# Nanobody design against the ribosomal silencing factor RsfS

RsfS is a bacterial protein that binds the large ribosomal subunit and keeps it from joining the small one.

Target sequence: MGRPVYNPGRNLPGSARPQRTTARGVGELEPVAYARKAVAVASDKQASDILLLDIRKVGTFADFFVIMTAETQRHMESLSHDLVDVLTTSGASLHHQEGTAAGGWLLLDFGDVIVHLFAPGAREYYQLEGRWSKAKQVVRIQ

The site spans a sheet and a helical stretch of the target. The strands contribute F65, H95, H96, E98, W105, L107, D109, I114, H116 and F118, the helical part contributes Y125, Y126, L128 and R131, and loops add F61 and W132.

The binder is a nanobody, numbered sequentially along its chain rather than by an antibody scheme.

Starting sequence: EVQLVESGGGVVQPGGSLRLSCVASRIPVSRIPLAWYRQTPGNQRDWLATINPDGSLSYADSVKGRFTVSRDNAKNTVYLQMNSLRPEDTALYYCRDMLGLYWGQGTLVTVSS

Modelled complex:
């Protein structure tokens, strides 16, 4: 029993979401560790308003949200590529990606960890963290 | 907690039409980006269309011109109007709240003669 079999097309847009109930193998990080790693990448790459929410007690489909603001489309594109590269190199799988940097909102679904990238206007408009006001804030970086 | 309920699926002949409904509770549909997806057995869920709070729409190329999304805020419902249906449109159809990542239970559409 180990990680999913390597497949070069595994992370293609629209790829089937793997069943994760028993997929965790030796050497995989815990979900909170992947979430903290996403925060570190975001901070190193100068995203702003970085927020890590623990949603385990208020949600049913994931463990953590990592929310951040990227100032420009190019910044969001670069940040999303770095997030995917670092997390997948650390053993996470990208199950789904939604939205676009051009549209001002991008979602990276790593299963137990969900990363949201917003342009400043979209961050203010959607106020995702307000919908999860009962969630525990694990990290907040201005 | 947000709940989404899809309905309106059924059996239809090729070339026919169906209208699917996604009723939301606990949050106005006007305040969230909602998307329609579909899935066939053994395959990934495919994105079809999104309606944003400001009313802007986007469609996957595979359904552009045949499928139309609309919203009725008074009924807190988003619709997927499907026209010119083809056998390859046979799937389980889901609506999804793209911020909270909630899925509905799905409604089955079968296109066959």
């Amino acid at each position: 029993m180990g990680r999913p079999v390597y497949n070069p097309g595994r992370n293609l847009p629209g790829s089937a979401r793997p069943q994760r109930t028993t997929a965790r193998g030796v050497g995989e990080l815990e979900p909170v560790a992947y979430a903290r790693k996403a925060v570190a990448v975001a901070s190193d790459k100068q995203a702003s308003d970085i927020l890590l929410l623990d949603i385990r007690k208020v949600g049913t489909f994931a463990d953590f949200f990592v929310i951040m603001t990227a100032e420009t489309q190019r910044h969001m594109e670069s940040l999303s590529h770095d997030l995917v590269d670092v997390l997948t190199t650390s053993g996470a799988s990208l199950h789904h990606q939604e939205g676009t940097a051009a549209g001002g909102w991008l979602l990276l679904d790593f299963g137990d960890v969900i990363v949201h990238l917003f342009a400043p206007g979209a961050r203010e408009y959607y106020q995702l963290e307000g919908r999860w006001s009962k969630a525990k804030q694990v990290v907040r970086i201005q | 907690e947000v709940q989404l309920v899809e309905s309106g699926g059924g059996v239809v002949q090729p070339g026919g039409s169906l209208r699917l409904s996604c009723v939301a509770s606990r949050i106005p549909v006007s305040r969230i980006p909602l998307a329609w997806y579909r899935q066939t057995p053994g395959n990934q869920r495919d994105w079809l269309a999104t309606i944003n709070p400001d009313g802007s729409l986007s469609y996957a190329d595979s359904v552009k011109g045949r499928f139309t999304v609309s919203r009725d805020n008074a009924k807190n419902t988003v619709y997927l109007q499907m026209n010119s249906l083809r056998p390859e449109d046979t799937a389980l159809y889901y609506c999804r709240d793209m911020l909270g990542l909630y899925w509905g239970q799905g409604t089955l559409v079968t296109v066959s003669s």

All structures and binding effects described here are computed predictions, not measurements. Each trial mutates the incumbent, the best design so far, and is compared with it.

## The CDRs and the aromatic patch

Trial 1 changes P to W at position 53 in CDR2 and M to D at position 98 in CDR3. The proline rests against target Y126 and the methionine against target W105. The variant scores below the incumbent and has no reliable pose. Tryptophan may be too bulky here, or aspartate a poor partner for an aromatic face.

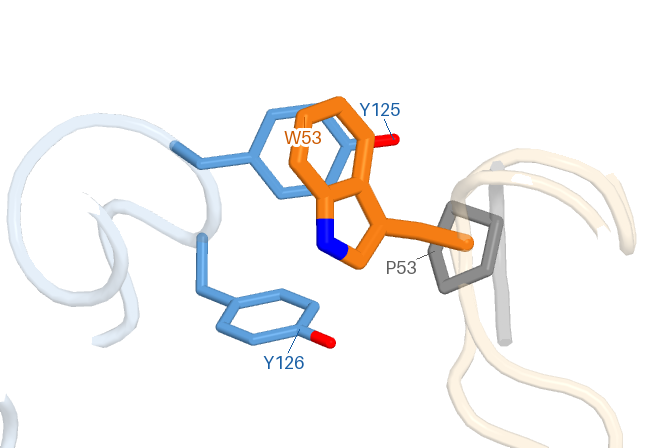
P to W at position 53, laid onto the earlier pose near target Y125 and Y126, with the old side chain gray, the new one orange and target residues blue. In every panel, a dashed line is a polar contact in that particular model; the discussion ignores those that don't recur across predictions.

Trial 2 makes D to E at position 54 in CDR2 and G to W at position 100 in CDR3. The aspartate has no consistent contact, while the glycine grazes target F61, F65, R131 and W132. Binding is predicted to be worse, and no placement is trustworthy. The space around position 100 is plausibly too tight for tryptophan.

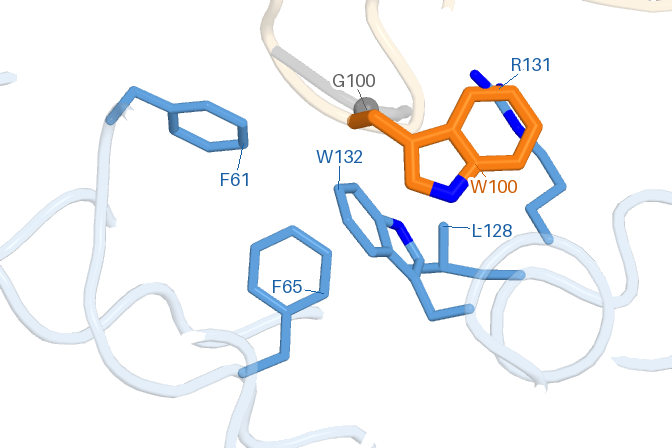
G to W at position 100, laid onto the earlier pose among target F61, F65, L128, R131 and W132.

In trial 3, I to T at position 27 in CDR1 accompanies G to P at position 100. The isoleucine lies against target R131, which the glycine also brushes. This pair scores below the incumbent, with an uncertain pose. Threonine offers less nonpolar surface and proline restricts the backbone, so either could be responsible.

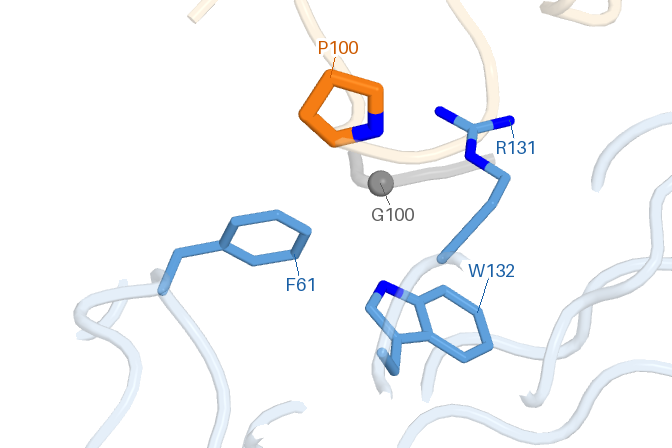
G to P at position 100, with target F61, R131 and W132.

Trial 4 combines I to T at position 32 in CDR1 with L to M at position 99 in CDR3. The isoleucine only skims target R131, and the leucine sits against target F118 and Y126. The variant scores about level with the incumbent, which stays. In a shifted pose, binder T32 still skims R131, while binder M99 keeps the leucine's partners and adds target W105, L128 and R131. A flexible hydrophobic chain seems acceptable here, but its wider reach brings no evident gain.

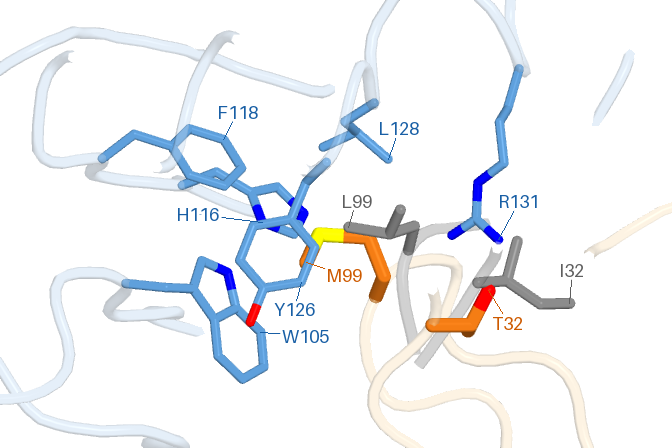
L to M at position 99 and I to T at position 32, with target W105, F118, Y126, L128 and R131.

Trial 5 introduces P to H at position 33 in CDR1 and M to E at position 98. The proline has no steady partner, and the methionine lies on target W105. The design is predicted to bind worse and cannot be placed with confidence. Both acids tried at position 98 now accompany a decline, suggesting that negative charge is unwelcome near target W105 and E98, though neither is tested alone.

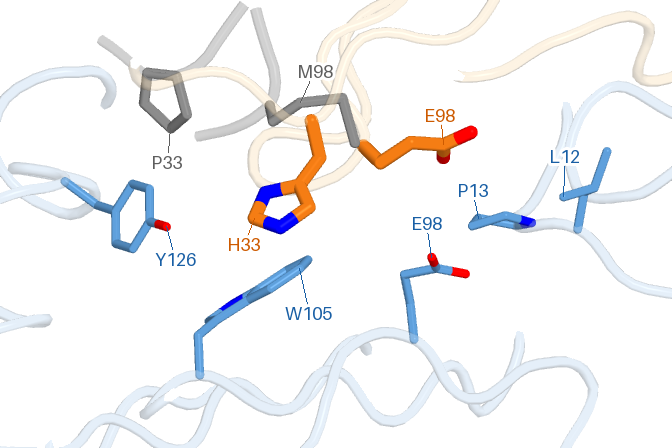
M to E at position 98 and P to H at position 33, with target E98, W105 and Y126.

## CDR3 beside F61 and W132

Trial 6 pairs I to T at position 32, the light contact with target R131, with Y to S at position 102 in CDR3, where the tyrosine leans on target W132. Predicted binding is essentially unchanged, and the incumbent stays. Neither new residue holds a steady contact, so the tyrosine's packing apparently contributes little in this pose.

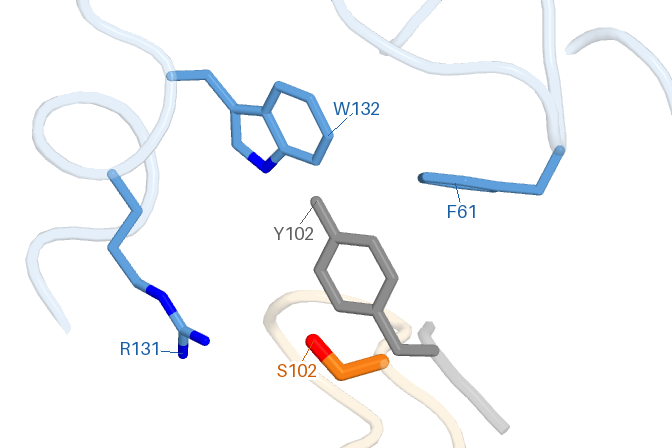
Y to S at position 102, with target F61, R131 and W132.

Trial 7 makes L to I at position 57 in CDR2 and L to G at position 101 in CDR3. The first leucine has no regular partner, whereas the second nestles against target F61, L107 and I114. The variant scores above the incumbent and replaces it, carrying both mutations forward. Binder I57 remains out of steady contact, binder G101 merely brushes target F61 and F65, and the pose moves. Lost packing does not explain a gain, but a smaller, more flexible residue may let CDR3 settle differently.

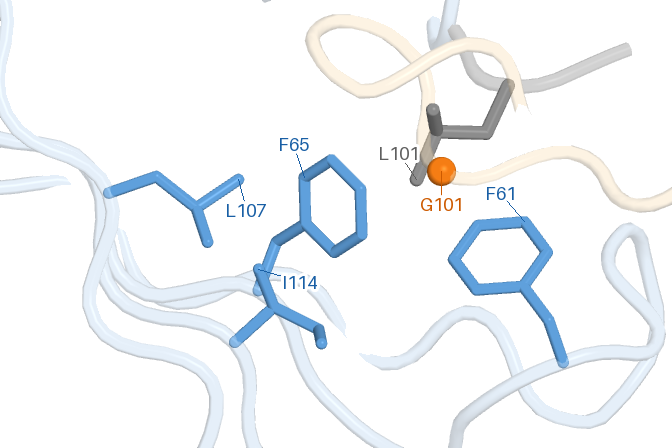
L to G at position 101, with target F61, F65, L107 and I114.

## Polar contacts around R131 and E98

Trial 8 changes R to E at position 31 in CDR1 and D to P at position 97 in CDR3. The arginine lies along target Y125 and hydrogen-bonds to its backbone, and the aspartate forms a salt bridge with target R131. The variant is predicted to bind far worse, with no dependable pose. Neither replacement can reproduce the original polar interaction, and proline may also distort the loop.

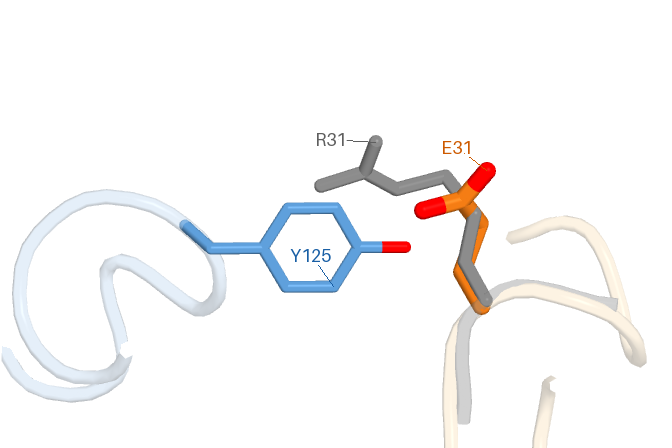
R to E at position 31, laid onto the earlier pose beside target Y125.

Trial 9 brings N to L at position 52 in CDR2 and G to S at position 100. The asparagine grazes target E98, and the glycine's backbone hydrogen-bonds to target W132. Predicted binding is better, and this becomes the incumbent with both mutations. The pose shifts: binder S100 hydrogen-bonds to target R131, binder L52 lightly touches target W105, and binder I27 regains its packing on R131. Serine may suit position 100 because it adds a polar group without tryptophan's bulk or proline's rigidity, though L52 could share the credit.

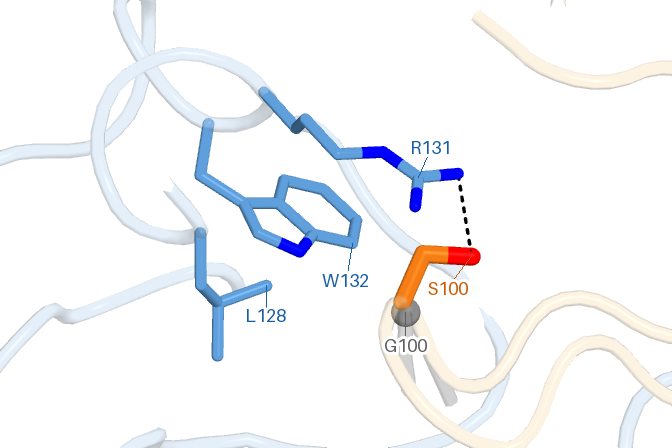
G to S at position 100, with target L128, R131 and W132.

Trial 10 tests M to Q at position 98 with S to D at position 100. The methionine now lies against target E98 and W105, and the serine bonds to target R131. The variant scores about the same as the incumbent and is not kept. In an altered pose, binder Q98 hydrogen-bonds to target E98 and contacts W105 and L107, while binder L52 settles on W105. Binder D100 forms a salt bridge with target R131 and a hydrogen bond with W132, but binder D97 loses its own bridge. Trading one bridge for another may explain the even result.

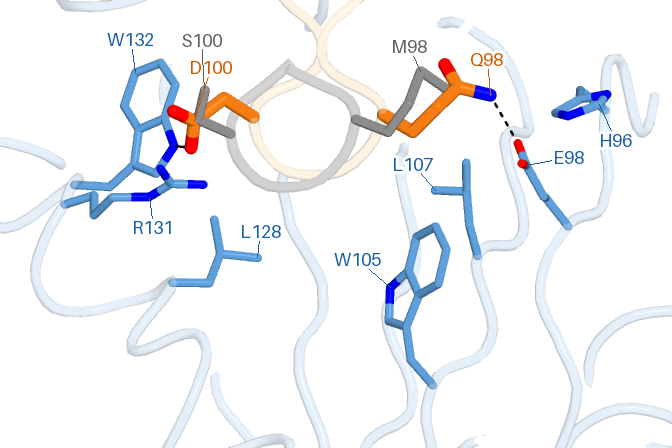
M to Q at position 98 and S to D at position 100, with target E98, W105, L107, R131 and W132.

Trial 11 repeats M to Q at position 98, this time with S to G at position 100, again replacing the residues that meet target E98, W105 and R131. It scores far below the incumbent. Binder Q98 still bonds to target E98 and lies on W105, but binder G100 only grazes target F61, R131 and W132. The pose moves, bringing binder R96 onto target F61 while binder I27 leaves R131 and binder R31 leaves Y125. Only position 100 differs from trial 10, so with Q98 present, aspartate is clearly preferred to glycine, probably because it can hold R131.

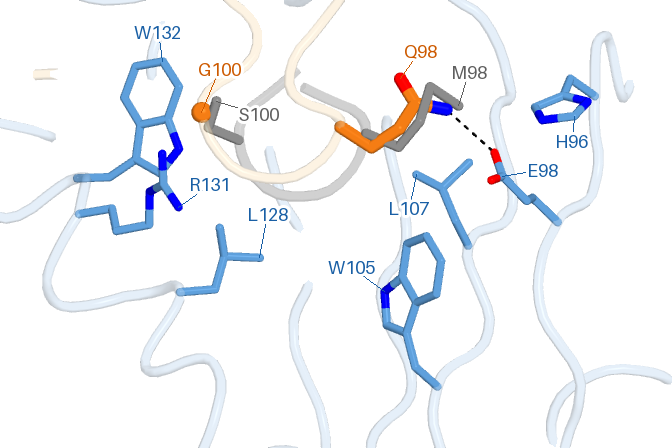
M to Q at position 98 and S to G at position 100, with target E98, W105, R131 and W132.

In trial 12, S to A at position 58 in CDR2 joins D to Q at position 97. The serine just reaches target E98, and the aspartate pairs with target R131. Binding is predicted to be far worse, and the pose is unreliable. Together with trial 8, this suggests that removing the charge is costly when no other acid replaces it, although neither trial isolates position 97.

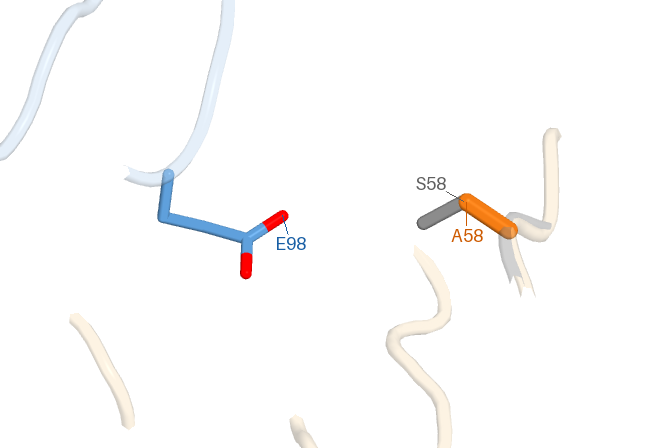
S to A at position 58, laid onto the earlier pose near target E98.

Trial 13 makes S to T at position 58 and Y to R at position 102. The serine brushes target E98, and the tyrosine rests on target F61 and W132. The variant scores far above the incumbent and takes its place, with both mutations retained. Binder T58 still only brushes E98. Binder R102 keeps the aromatic contacts and adds a hydrogen bond to the backbone of target R131. Elsewhere, binder M98 gains target L107 and binder S100 loses its bond to R131. Arginine is the likelier contributor, since it can lie against rings while reaching a backbone carbonyl, but T58 cannot be excluded.

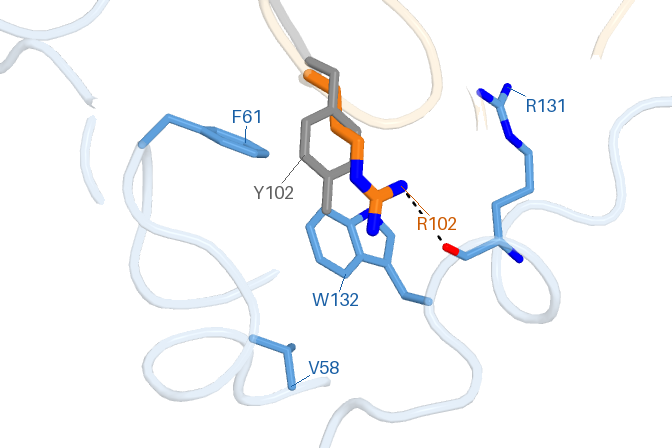
Y to R at position 102, with target F61, R131 and W132.

## Packing around Y126

Trial 14 changes T to S at position 50 in CDR2 and P to E at position 53. The threonine both touches and hydrogen-bonds to target E98, and the proline sits on target Y126. The design is predicted to bind worse. Binder S50 keeps the bond without the packing, binder E53 touches and bonds to Y126, and binder L99 gains target W105. However, binder I27 loses target R131, binder R31 loses its bond to target Y125, and binder M98 loses target L107. These scattered losses seem to outweigh the additions.

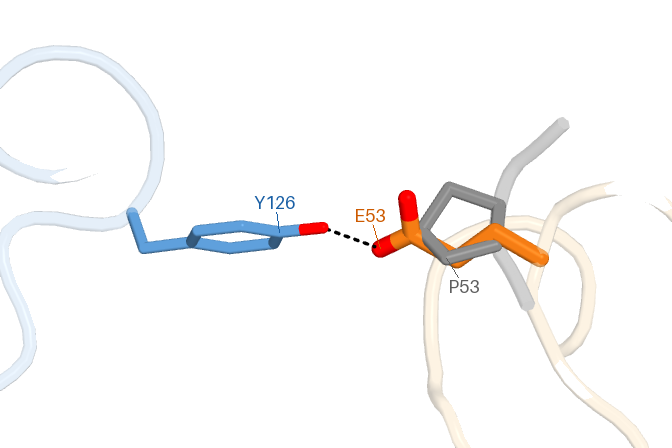
P to E at position 53, beside target Y126.

Trial 15 combines P to G at position 33 with L to M at position 99. The proline now rests on target W105 and Y126. The leucine contacts target F118, Y126 and L128, and its backbone hydrogen-bonds to target H116. The variant scores far below the incumbent and yields no credible pose. Because methionine is tolerated in trial 4, suspicion falls on losing the proline's ring and rigidity, although the pose has changed since then.

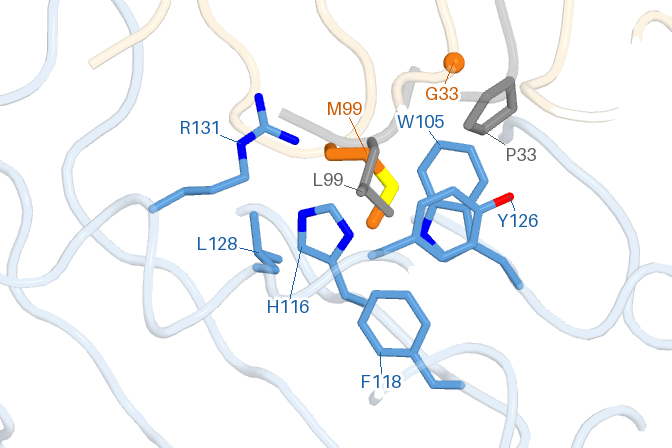
P to G at position 33 and L to M at position 99, with target W105, H116, F118, Y126 and L128.

## The resulting complex

The best design overall comes from trial 13. It carries L52, I57, T58, S100, G101 and R102, has a confidently modelled interface, and is predicted to bind far better than the start.

Final sequence: EVQLVESGGGVVQPGGSLRLSCVASRIPVSRIPLAWYRQTPGNQRDWLATILPDGSITYADSVKGRFTVSRDNAKNTVYLQMNSLRPEDTALYYCRDMLSGRWGQGTLVTVSS

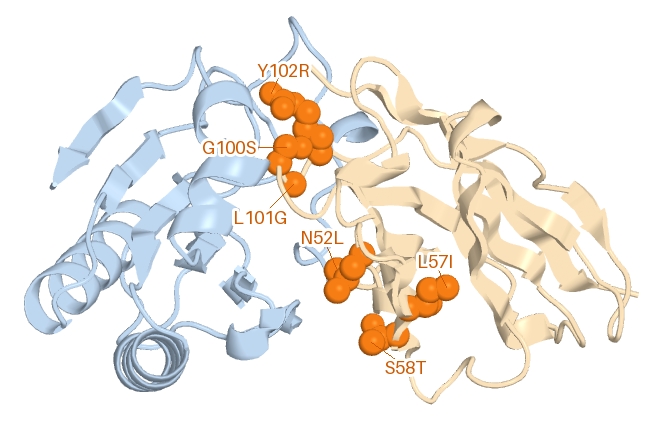
The whole final complex, with the target pale blue, the binder pale orange and the side chains that differ from the start as orange spheres.

## What RsfS wants from a binder

The predictions favor nonpolar packing on the target's aromatic patch, mainly from CDR3. Binder M98 covers target W105 and L107, and binder L99 meets target F118, Y126 and L128. Binder prolines at positions 33 and 53 rest on Y126, and every variant replacing either scores lower.

Around this patch, they favor polar partners. Target R131 pairs with binder D97 and framework E1, and packs against binder I27. Binder R31 holds target Y125, binder T50 bonds to target E98, and binder R96 pairs with target D109. The rest of CDR3 does best with a small polar residue at position 100, glycine at 101 and arginine at 102 against target F61 and W132. Binder framework residues W47 and W103 add packing on target H96 and F61, respectively.

The predictions argue against acids at binder positions 31 and 98, tryptophan or proline at 100, and removing the charge at 97, though each of these lessons rests on paired mutations. Extra contacts alone do not ensure better predicted binding, especially when they displace existing ones.